Reading an antibody interface on a bacterial carrier domain

The surface that this antibody Fv covered was mostly loop, with a short stretch of strand and the edges of nearby helices. It belonged to a bacterial carrier domain-containing protein, and it offered a mix of acidic side chains, tyrosine rings, small hydrophobic spots and exposed backbone.

Target sequence: MITERLKKVILGELNLDDYYFQDSTTANLVPGWDSLKHIAILASIEKEYGIRFKSLEVIRLKNLGQLQELVARKVEEESERKGE

Starting design: VH: EVQLLESGGGLVQPGGSLRLSCAASGFTIRSYVMSWVRQAPGKGLEWVSSINDGGGNTYYADSVKGRFTISRDNSKNTLYLQMNSLRAEDTAVYYCARIIYFKKGQKSGTDVWGQGTTVTVSS VL: QAVLTQPASLSASPGASASLTCTLRSGESPGDVSIYWYQQKPGSPPQYLLRYYSDSKKQQGSGVPSRFSGSKDASANAGILLISGLQSEDEADYYCMIRVNIALVFGGGTKLTVL

Co-folded model of the target and the binder:
């Protein structure tokens, strides 16, 4: 499910004090989450987690559940790289 | 002054259709999530439908899904609820509302609710 | 689907306090959601009273007296509306609400009688 860490990044970029997300939540349902803000949110997630998204990964995202799964995969990939 | 004003309620037979309107003044409805909430006689509040800011997505309670359609006309600053295949259990006062989403650092604020319009579905 | 349960009625004396509960039944934790409270008097639309998420994330409605306050009881899986110094005009129906995505989920309401 959407972690508190991910929620905090998203709400921070949207300047929202609250929103109860579900895995099925799409960006267009969240107040202020337009195309420009979408780019900013993804960049803030990359900074928060120390990860980088590929363009195809971003284009394929449909909802917040998929975003959380992608973040988890990218964090695991980065941890394996650093563990070398 | 920020106001919402519903209209279009009335008496209709089961299976009939009705379109509710909600005229907004003092703000631009396309910039906000807008909602319909109903209240059956002597009963509590029940969420019916919402439309997102920007207008690309609509959301419905299961009880009305496939029968009701929320929409808005930005040029008239007006929200609509098209109600088809009406049933007796749809009898209620229908409120138009702008439910607040608080921003970080916001200390106070309020919703905007209309006065409601009454829909009666009866044979 | 989220379900909010409120007692149907509550009575309290003028000057006393009333504690109105809003219990979450569908697996939601009160720590994960904001709880919104509404007052409704006969013949009128609901009026927003306050939001409570935490002591640092809460908002009083415009013009709502400070004797109205929100809290949460995690052990009871509930939000709480406290009305202190009850006045006769506080006699009303009170609804809790949570927001799940764009959807609104209301409790069944509590009729508060002040006598």
């Amino acid at each position: 499910m959407i972690t508190e860490r991910l929620k905090k990044v998203i709400l921070g970029e949207l300047n929202l004090d609250d929103y109860y997300f579900q895995d099925s939540t799409t960006a267009n349902l969240v107040p202020g989450w337009d195309s420009l803000k979408h780019i900013a949110i993804l960049a803030s997630i990359e900074k928060e987690y120390g990860i980088r998204f590929k363009s195809l990964e971003v284009i394929r995202l449909k909802n917040l559940g998929q975003l959380q799964e992608l973040v988890a995969r990218k964090v695991e990939e980065e941890s394996e790289r650093k563990g070398e | 002054e920020v106001q919402l004003l519903e209209s279009g309620g009335g008496l209709v037979q089961p299976g009939g259709s009705l379109r509710l309107s909600c005229a907004a003044s003092g703000f631009t409805i396309r910039s906000y999530v807008m909602s319909w909430v109903r209240q059956a006689p002597g009963k509590g509040l029940e969420w019916v439908s919402s439309i997102n800011d920007g207008g690309g997505n609509t959301y419905y309670a299961d009880s009305v899904k496939g029968r009701f359609t929320i929409s808005r006309d930005n040029s008239k600053n007006t929200l609509y609820l098209q109600m088809n295949s009406l049933r007796a259990e749809d009898t209620a006062v229908y409120y138009c509302a702008r439910i607040i989403y608080f921003k970080k650092g916001q200390k106070s604020g309020t919703d905007v609710w209309g006065q409601g319009t009454t829909v009666t579905v009866s044979s | 689907q989220a379900v909010l349960t409120q007692p149907a009625s509550l009575s309290a004396s003028p000057g006393a306090s009333a504690s109105l509960t809003c219990t979450l039944r569908s697996g939601e934790s009160p720590g994960d959601v904001s709880i919104y409270w509404y007052q409704q008097k006969p013949g009128s639309p609901p009026q927003y009273l306050l939001r409570y998420y935490s002591d640092s994330k809460k908002q009083q409605g415009s013009g709502v007296p400070s004797r109205f306050s929100g809290s949460k009881d995690a052990s009871a899986n509930a939000g709480i509306l406290l009305i202190s110094g009850l006045q006769s005009e506080d006699e009303a129906d009170y609804y809790c609400m949570i927001r799940v995505n764009i959807a609104l989920v209301f409790g069944g309401g509590t009729k508060l009688t002040v006598l």

Every structure and effect described here came from computer prediction, and none was confirmed by experiment. Numbering runs sequentially along each chain and follows no antibody scheme. Binder residues carry a VH or VL label, and unlabelled residues belong to the target.

In the starting model, VH CDR-H2 lay against the stretch from N28 to G32, while CDR-H3 followed the backbone of N15 and D17. VL covered the acidic pair D17 and D18, along with Y19, Y20, Q22 and T25. Each mutant was built on the best design so far, the incumbent, and compared with it.

1. Mutant VH N52Y showed diminished predicted binding. In CDR-H2, the asparagine had hydrogen bonded to the backbone of N28. Tyrosine instead rested on P31 and bonded to the backbone of G32, while neighbouring VH D53 lost its own bond to G32. The larger residue seemed to have given up a useful contact only to take over its neighbour's.

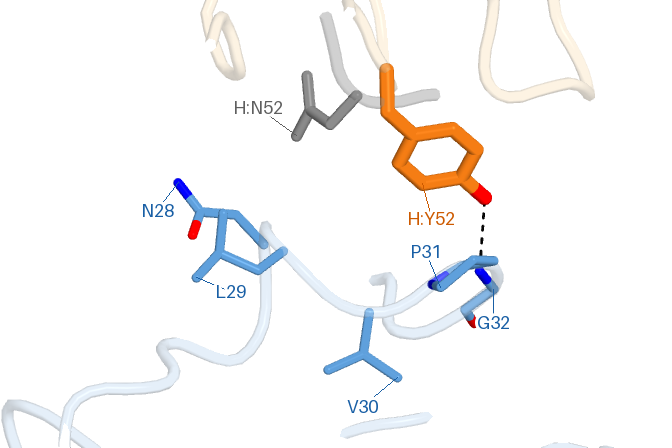
VH N52Y beside target residues N28 to G32, with the old side chain in gray, the new one in orange and the target residues in blue. Here and below, any dashes link polar atoms that lie close in one sampled model; some don't hold up in repeat predictions, and the text doesn't count them.

2. Computed against the incumbent, VH D53Y with VL N101I was strongly negative for binding. VH D53 had touched P31 and bonded to G32. VL N101, in CDR-L3, had made hydrogen bonds with Y19, Y20, Q22 and T25. Isoleucine has no polar side chain to offer such a network, but the mutant could not be placed reliably on the target, and the blame could not be divided between the edits.

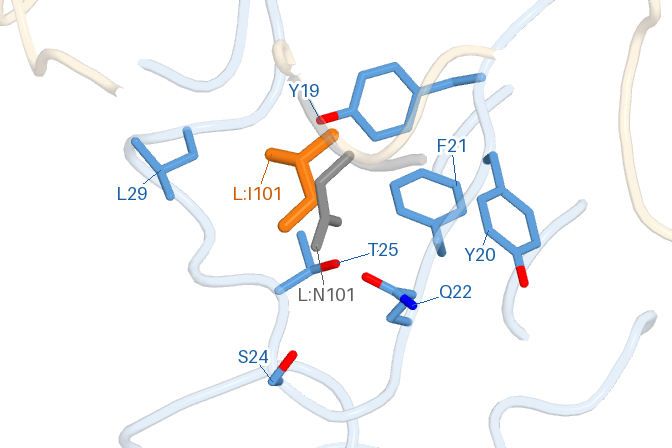
VL N101I with target residues including Y19, Y20, Q22 and T25.

3. VL K57D left the antibody a much weaker binder in the prediction. This CDR-L2 lysine had lain against D17, putting a positive charge near the acidic pair. The mutant gave no trustworthy binding geometry to inspect, though repulsion between the new aspartate and D17 was a likely cause.

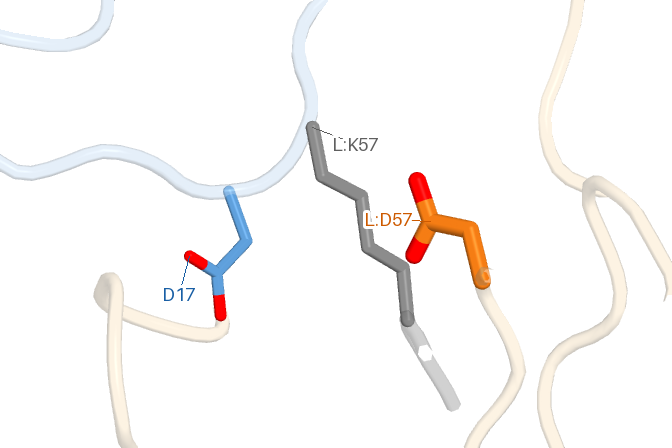
VL K57D next to target residue D17.

4. Variant VL N101L behaved in the model as a severely compromised binder. Its position on the target became uncertain, and this time a single edit was responsible. Leucine is close to asparagine in size but lacks the amide, which suggested that the polar contacts with Q22 and T25 mattered more than simply filling the space.

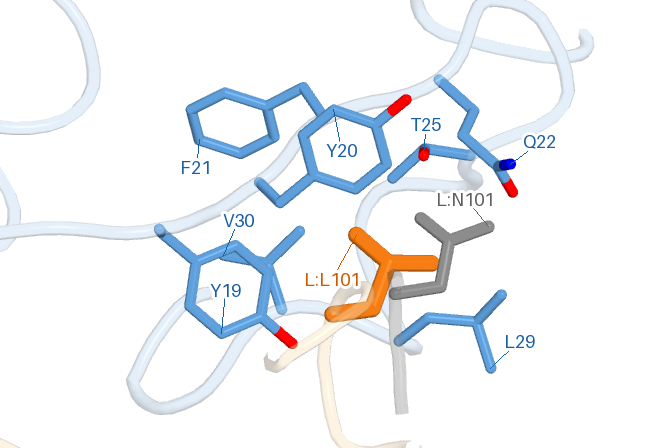
VL N101L among target residues including Y19, Q22, T25 and L29.

5. The VH D53L variant was predicted to engage the target about as strongly as the incumbent did. Leucine kept the contact with P31 and gave up the hydrogen bond to G32. Nearby, VH Y59 gained a bond to the backbone of N28 as VH N57 lost its bond to that residue. These shifts may have roughly cancelled, and the edit was not kept.

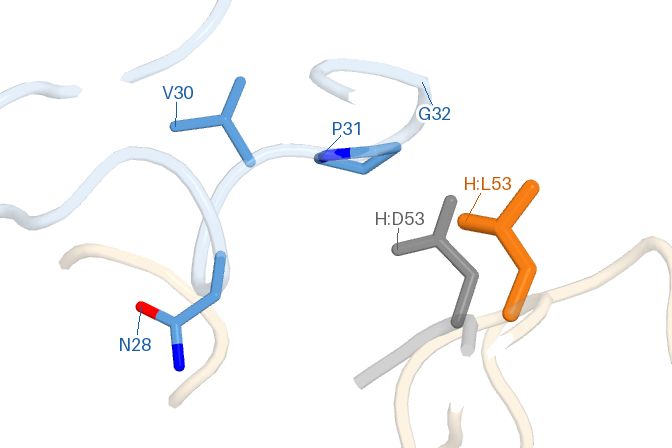
VH D53L with target residues N28, V30, P31 and G32.

6. After VL R51N and VL N101I, the modelled interface was plausibly far less stable. VL R51, although a framework residue, had formed salt bridges with D17 and D18 and bonded to the backbone of D17. Asparagine is shorter and uncharged, and the other edit again removed the CDR-L3 amide. Either loss could have hurt, and no dependable arrangement of the complex emerged to tell them apart.

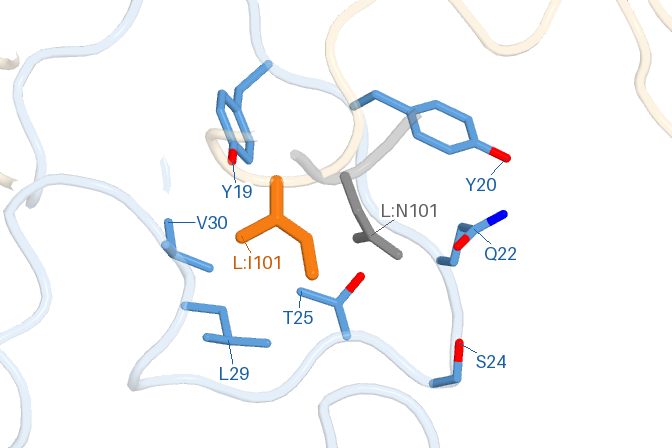
VL N101I near target residues including Y20, Q22, T25 and L29.

7. Mutant VL K57N with VL N101Y showed sharply diminished predicted binding. One edit removed the positive charge beside D17, and the other put a bulky ring where a small amide had met Q22 and T25. The new contacts could not be read with confidence. The result fitted the earlier losses at both positions without isolating either.

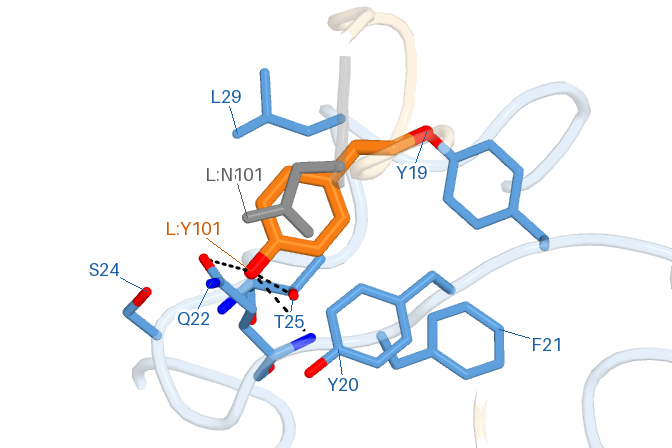
VL N101Y with target residues including Y19, Y20, Q22 and T25.

8. Computed against the incumbent, VH Y101I with VL P30V was positive for binding. In CDR-H3, the tyrosine had leaned on Y19 and P31, and isoleucine retained only P31. VL position 30, in CDR-L1, made no lasting target contact as either proline or valine. The gains appeared elsewhere: VH V33 reached P31, VH Y59 bonded to the backbone of N28, and VL D32 settled against Y20. A smaller side chain in one loop or a freer backbone in the other may have let the neighbours fit better. Both edits were carried forward in the new incumbent.

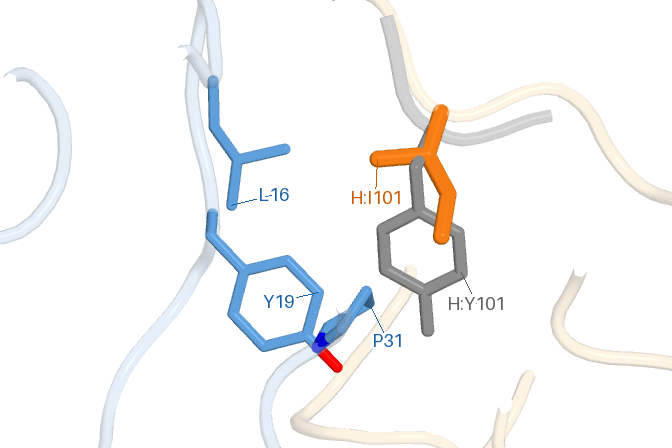
VH Y101I with target residues L16, Y19 and P31.

9. VH N57A left the antibody a much stronger predicted binder. In the incumbent, this CDR-H2 asparagine had rested against N28 without a hydrogen bond, and alanine kept that contact. VH I101 now reached Y19 and VL I102 reached L29, while the recent VH V33 contact with P31 and VH Y59 bond to N28 disappeared. An amide pays a price for leaving water when it finds no partner, so trimming it may have removed that cost and let the interface reseat. This mutant became the incumbent.

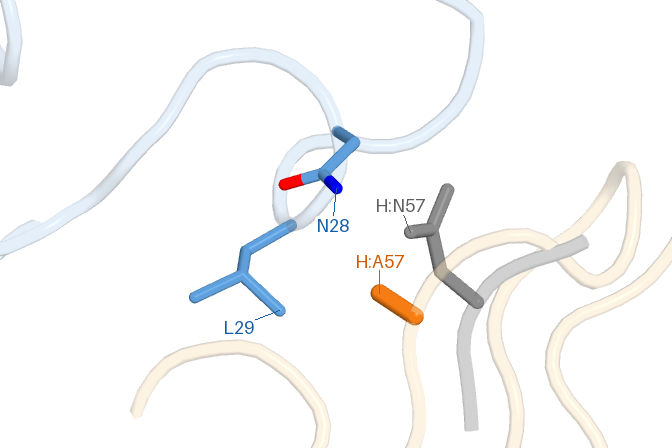
VH N57A beside target residues N28 and L29.

10. Variant VL V100S behaved as a badly compromised binder in the model. The CDR-L3 valine had sat against Y20 and Q22 on the target's strand, and serine only grazed them. VL E28 also lost Y20, and VH I101 lost Y19. A small polar side chain probably could not replace the nonpolar surface that valine presented to the tyrosine ring.

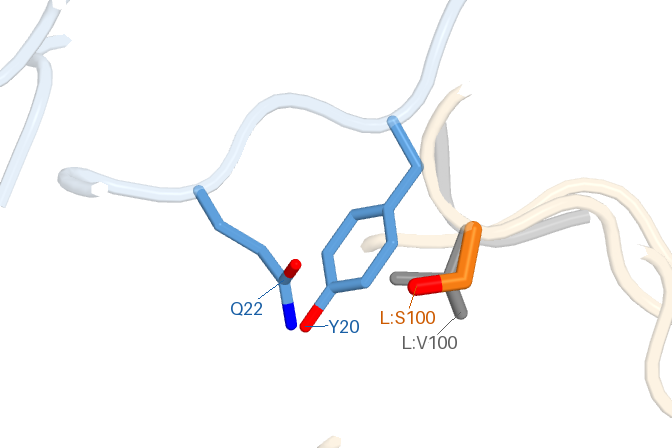
VL V100S beside target residues Y20 and Q22.

11. The variant with VH D53S and VH K104R was predicted to engage the target less strongly than the incumbent did. Serine lost the bond to G32 and found no steady replacement. In CDR-H3, arginine preserved the lysine's backbone bond with N15 and its packing against N15 and L16, and extended to G12. VL Q59 also gained a bond to D17. The vacated CDR-H2 contact was one possible cause, but the arginine could have carried a cost too.

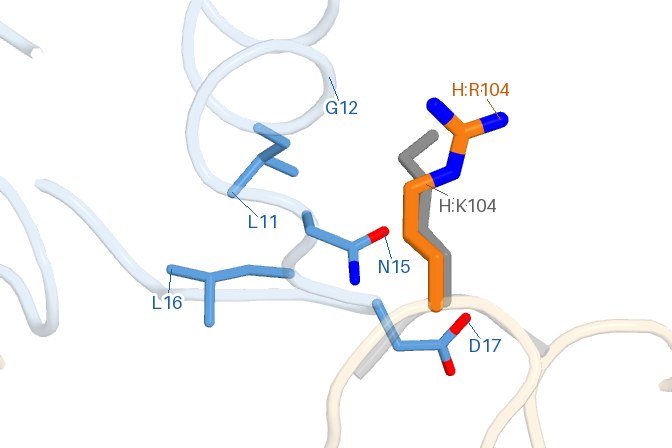
VH K104R with target residues L11, G12, N15, L16 and D17.

12. After VL I102W, the predicted interface was plausibly much less stable. This CDR-L3 isoleucine had touched L29 while its backbone bonded to Y19. Tryptophan kept L29 but lost that bond. Its neighbours shifted as well: VL V100 let go of Q22, and VL N101 traded packing against L29 for Q22. The large ring appeared to disturb a closely fitted loop.

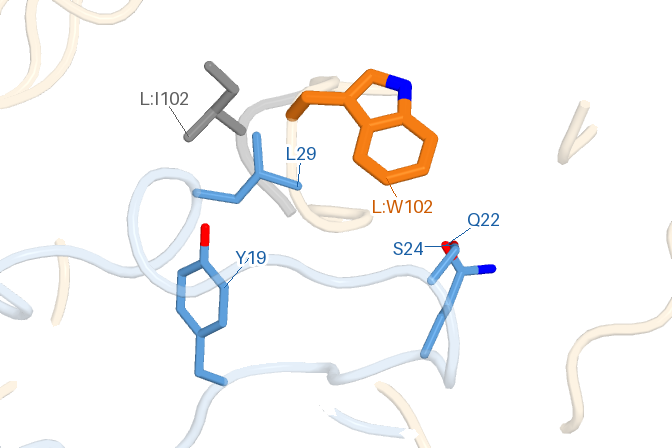
VL I102W with target residues Y19, Q22, S24 and L29.

13. Mutant VH K103L with VL V100L showed greatly diminished computed binding. At VH position 103 in CDR-H3, lysine and leucine alike only brushed N15, L16 and D17. The VL leucine held Y20 but lost Q22, and the contacts of VH I101 with Y19 and VL E28 with Y20 went too. The resemblance to VL V100S hinted that valine's shape mattered, although an effect of removing the lysine's charge could not be excluded.

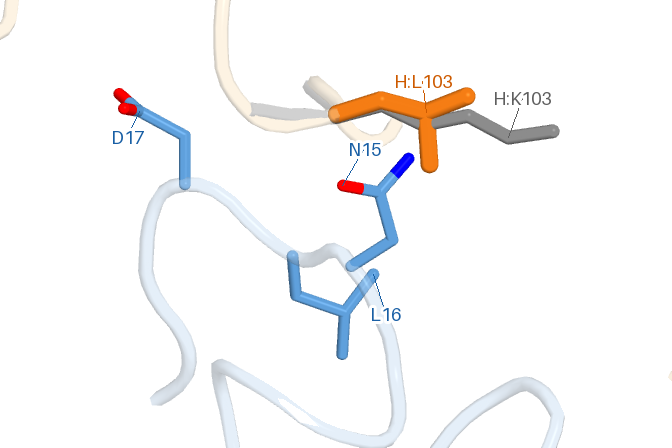
VH K103L near target residues N15, L16 and D17.

14. Computed against the incumbent, VH K104R with VH S108G was negative for binding. Arginine again kept the lysine's contacts and added G12, while VH position 108, also in CDR-H3, had no persistent target contact before or after. The contacts did not explain the loss. Glycine may have loosened the loop, or arginine may have suited the site less well, but neither was tested alone.

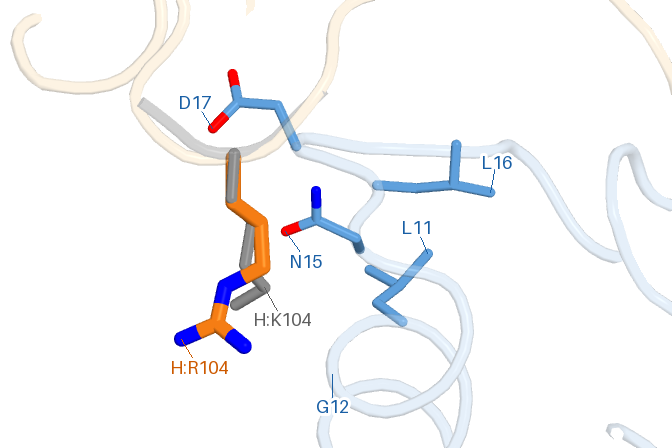
VH K104R alongside target residues including G12, N15 and L16.

15. VL D32F with VL K57Y left the antibody a far weaker binder in the prediction. The CDR-L1 aspartate had sat near the like-charged E4, but it had also pressed against Y20. Phenylalanine removed the charge and merely skimmed K7 and Y20. The tyrosine hardly reached D17, where lysine had both packed and bonded to the backbone. VL Q59 gained a bond to D17, and VL R51 replaced VL Y53 against D18. Any relief from repulsion was apparently outweighed by the looser fit.

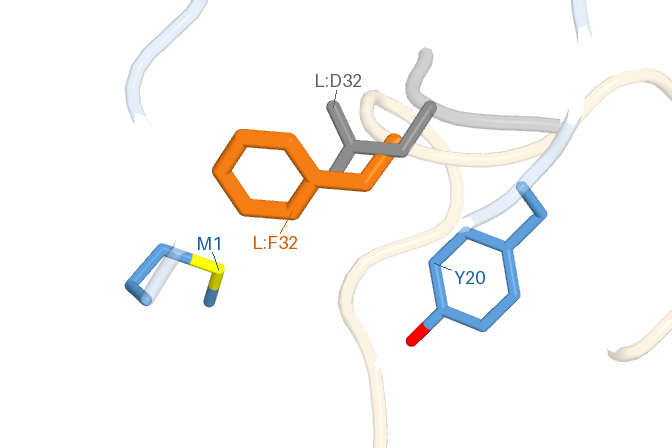
VL D32F with target residues M1 and Y20.

16. Variant VH D53I behaved as a compromised binder in the model. Isoleucine exchanged the bond to G32 for packing against P31, which VH V33 also reached, while VH I101 lost Y19 and VL E28 lost Y20. Leucine had been tolerated here in the starting design, so the missing hydrogen bond was probably not the whole story. Isoleucine's branching near the backbone, or the changed incumbent, may have made the difference.

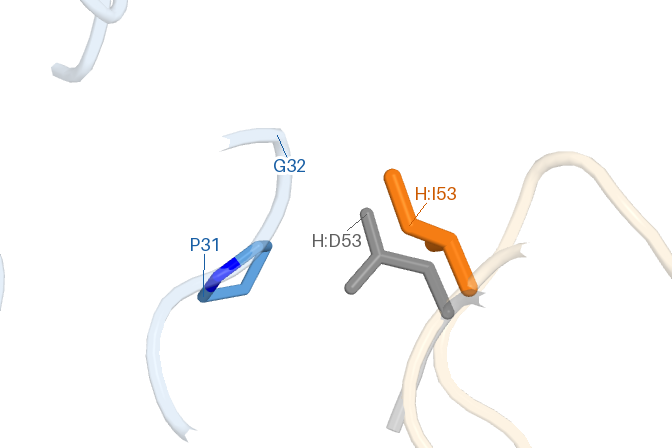
VH D53I beside target residues P31 and G32.

17. The variant with VL Y53K and VL N101D was predicted to engage the target less strongly than the incumbent did. In CDR-L2, lysine kept the tyrosine's contact with D18 and formed a salt bridge to it, as did VL R51, but the new charge also came close to K7. The aspartate kept bonds to Y19 and T25 and gained a backbone bond with Y20, while losing the bond to Q22 and the contact with L29. Among other shifts, VH I101 left Y19 and VL D32 drew away from E4 and Y20. The added salt bridges seemed not to cover these costs.

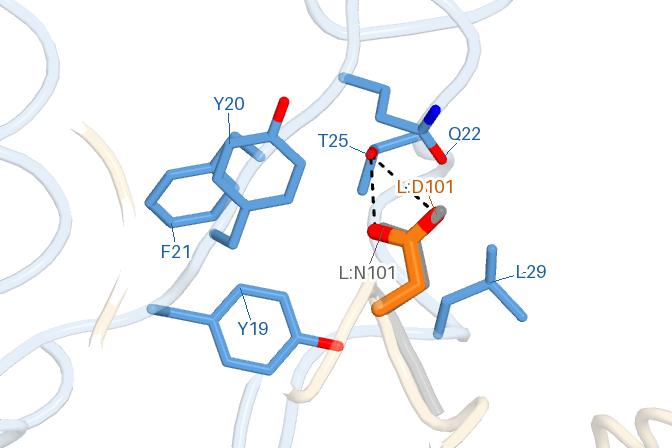
VL N101D with target residues including Y19, Y20, Q22, T25 and L29.

18. After VL E28D and VL V100K, the modelled interface was plausibly far less stable. The shorter CDR-L1 acid scarcely reached Y20, where glutamate had rested, and lysine kept the valine's contact with Y20 but not Q22. VL R51 gained a salt bridge with D18, yet VH I101 lost Y19, VL D32 lost Y20 and VL N101 lost L29. Thinner packing around the target's tyrosines was a reasonable explanation, and either edit could have contributed.

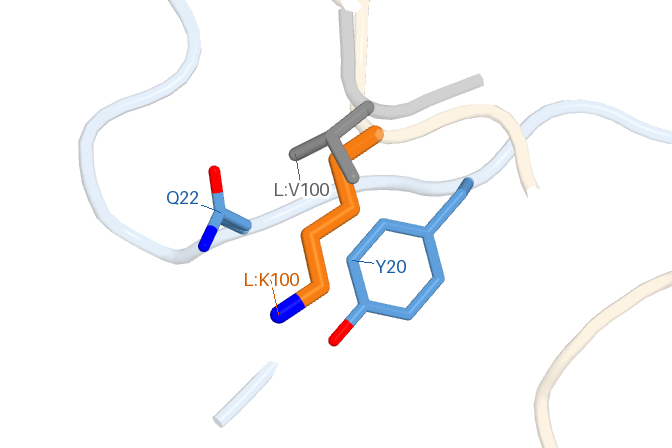
VL V100K beside target residues Y20 and Q22.

The best design overall was mutant 9, which carried VH N57A, VH Y101I and VL P30V. Its predicted binding ranked far above that of the start, and its interface was modelled with confidence.

Final design: VH: EVQLLESGGGLVQPGGSLRLSCAASGFTIRSYVMSWVRQAPGKGLEWVSSINDGGGATYYADSVKGRFTISRDNSKNTLYLQMNSLRAEDTAVYYCARIIIFKKGQKSGTDVWGQGTTVTVSS VL: QAVLTQPASLSASPGASASLTCTLRSGESVGDVSIYWYQQKPGSPPQYLLRYYSDSKKQQGSGVPSRFSGSKDASANAGILLISGLQSEDEADYYCMIRVNIALVFGGGTKLTVL

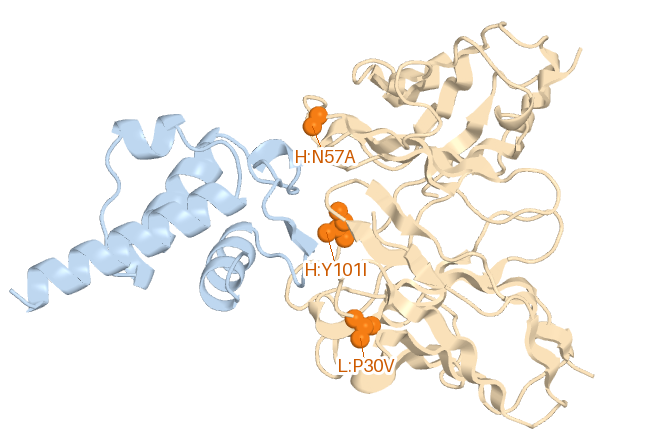
The whole final complex, with the target in pale blue, the binder in pale orange and the side chains that differ from the start as orange spheres.

Taken together, the predictions favored a closely fitted CDR-L3: compact, nonpolar VL V100 against Y20 and Q22, the amide of VL N101 bonding to Q22 and T25, and aliphatic VL I102 on L29 with its backbone bonded to Y19. Around D17 they favored positive charge, supplied by VL K57 and VL R51, although only the lysine was tested alone. The best model also had CDR-L1 covering Y20, and the backbone of VH F102 and VH K104 paired with D17 and N15.

Along the stretch from N28 to G32, the predictions favored modest side chains, with alanine at VH 57 and asparagine at VH 52. Aspartate at VH 53 was matched once by leucine but never beaten. Isoleucine at VH 101 lay across Y19 and P31, though it shared its credit with VL P30V. The changes to avoid were an acid facing D17, a hydrophobic replacement for VL N101, a polar or longer residue at VL 100, and a large ring at VH 52 or VL 102.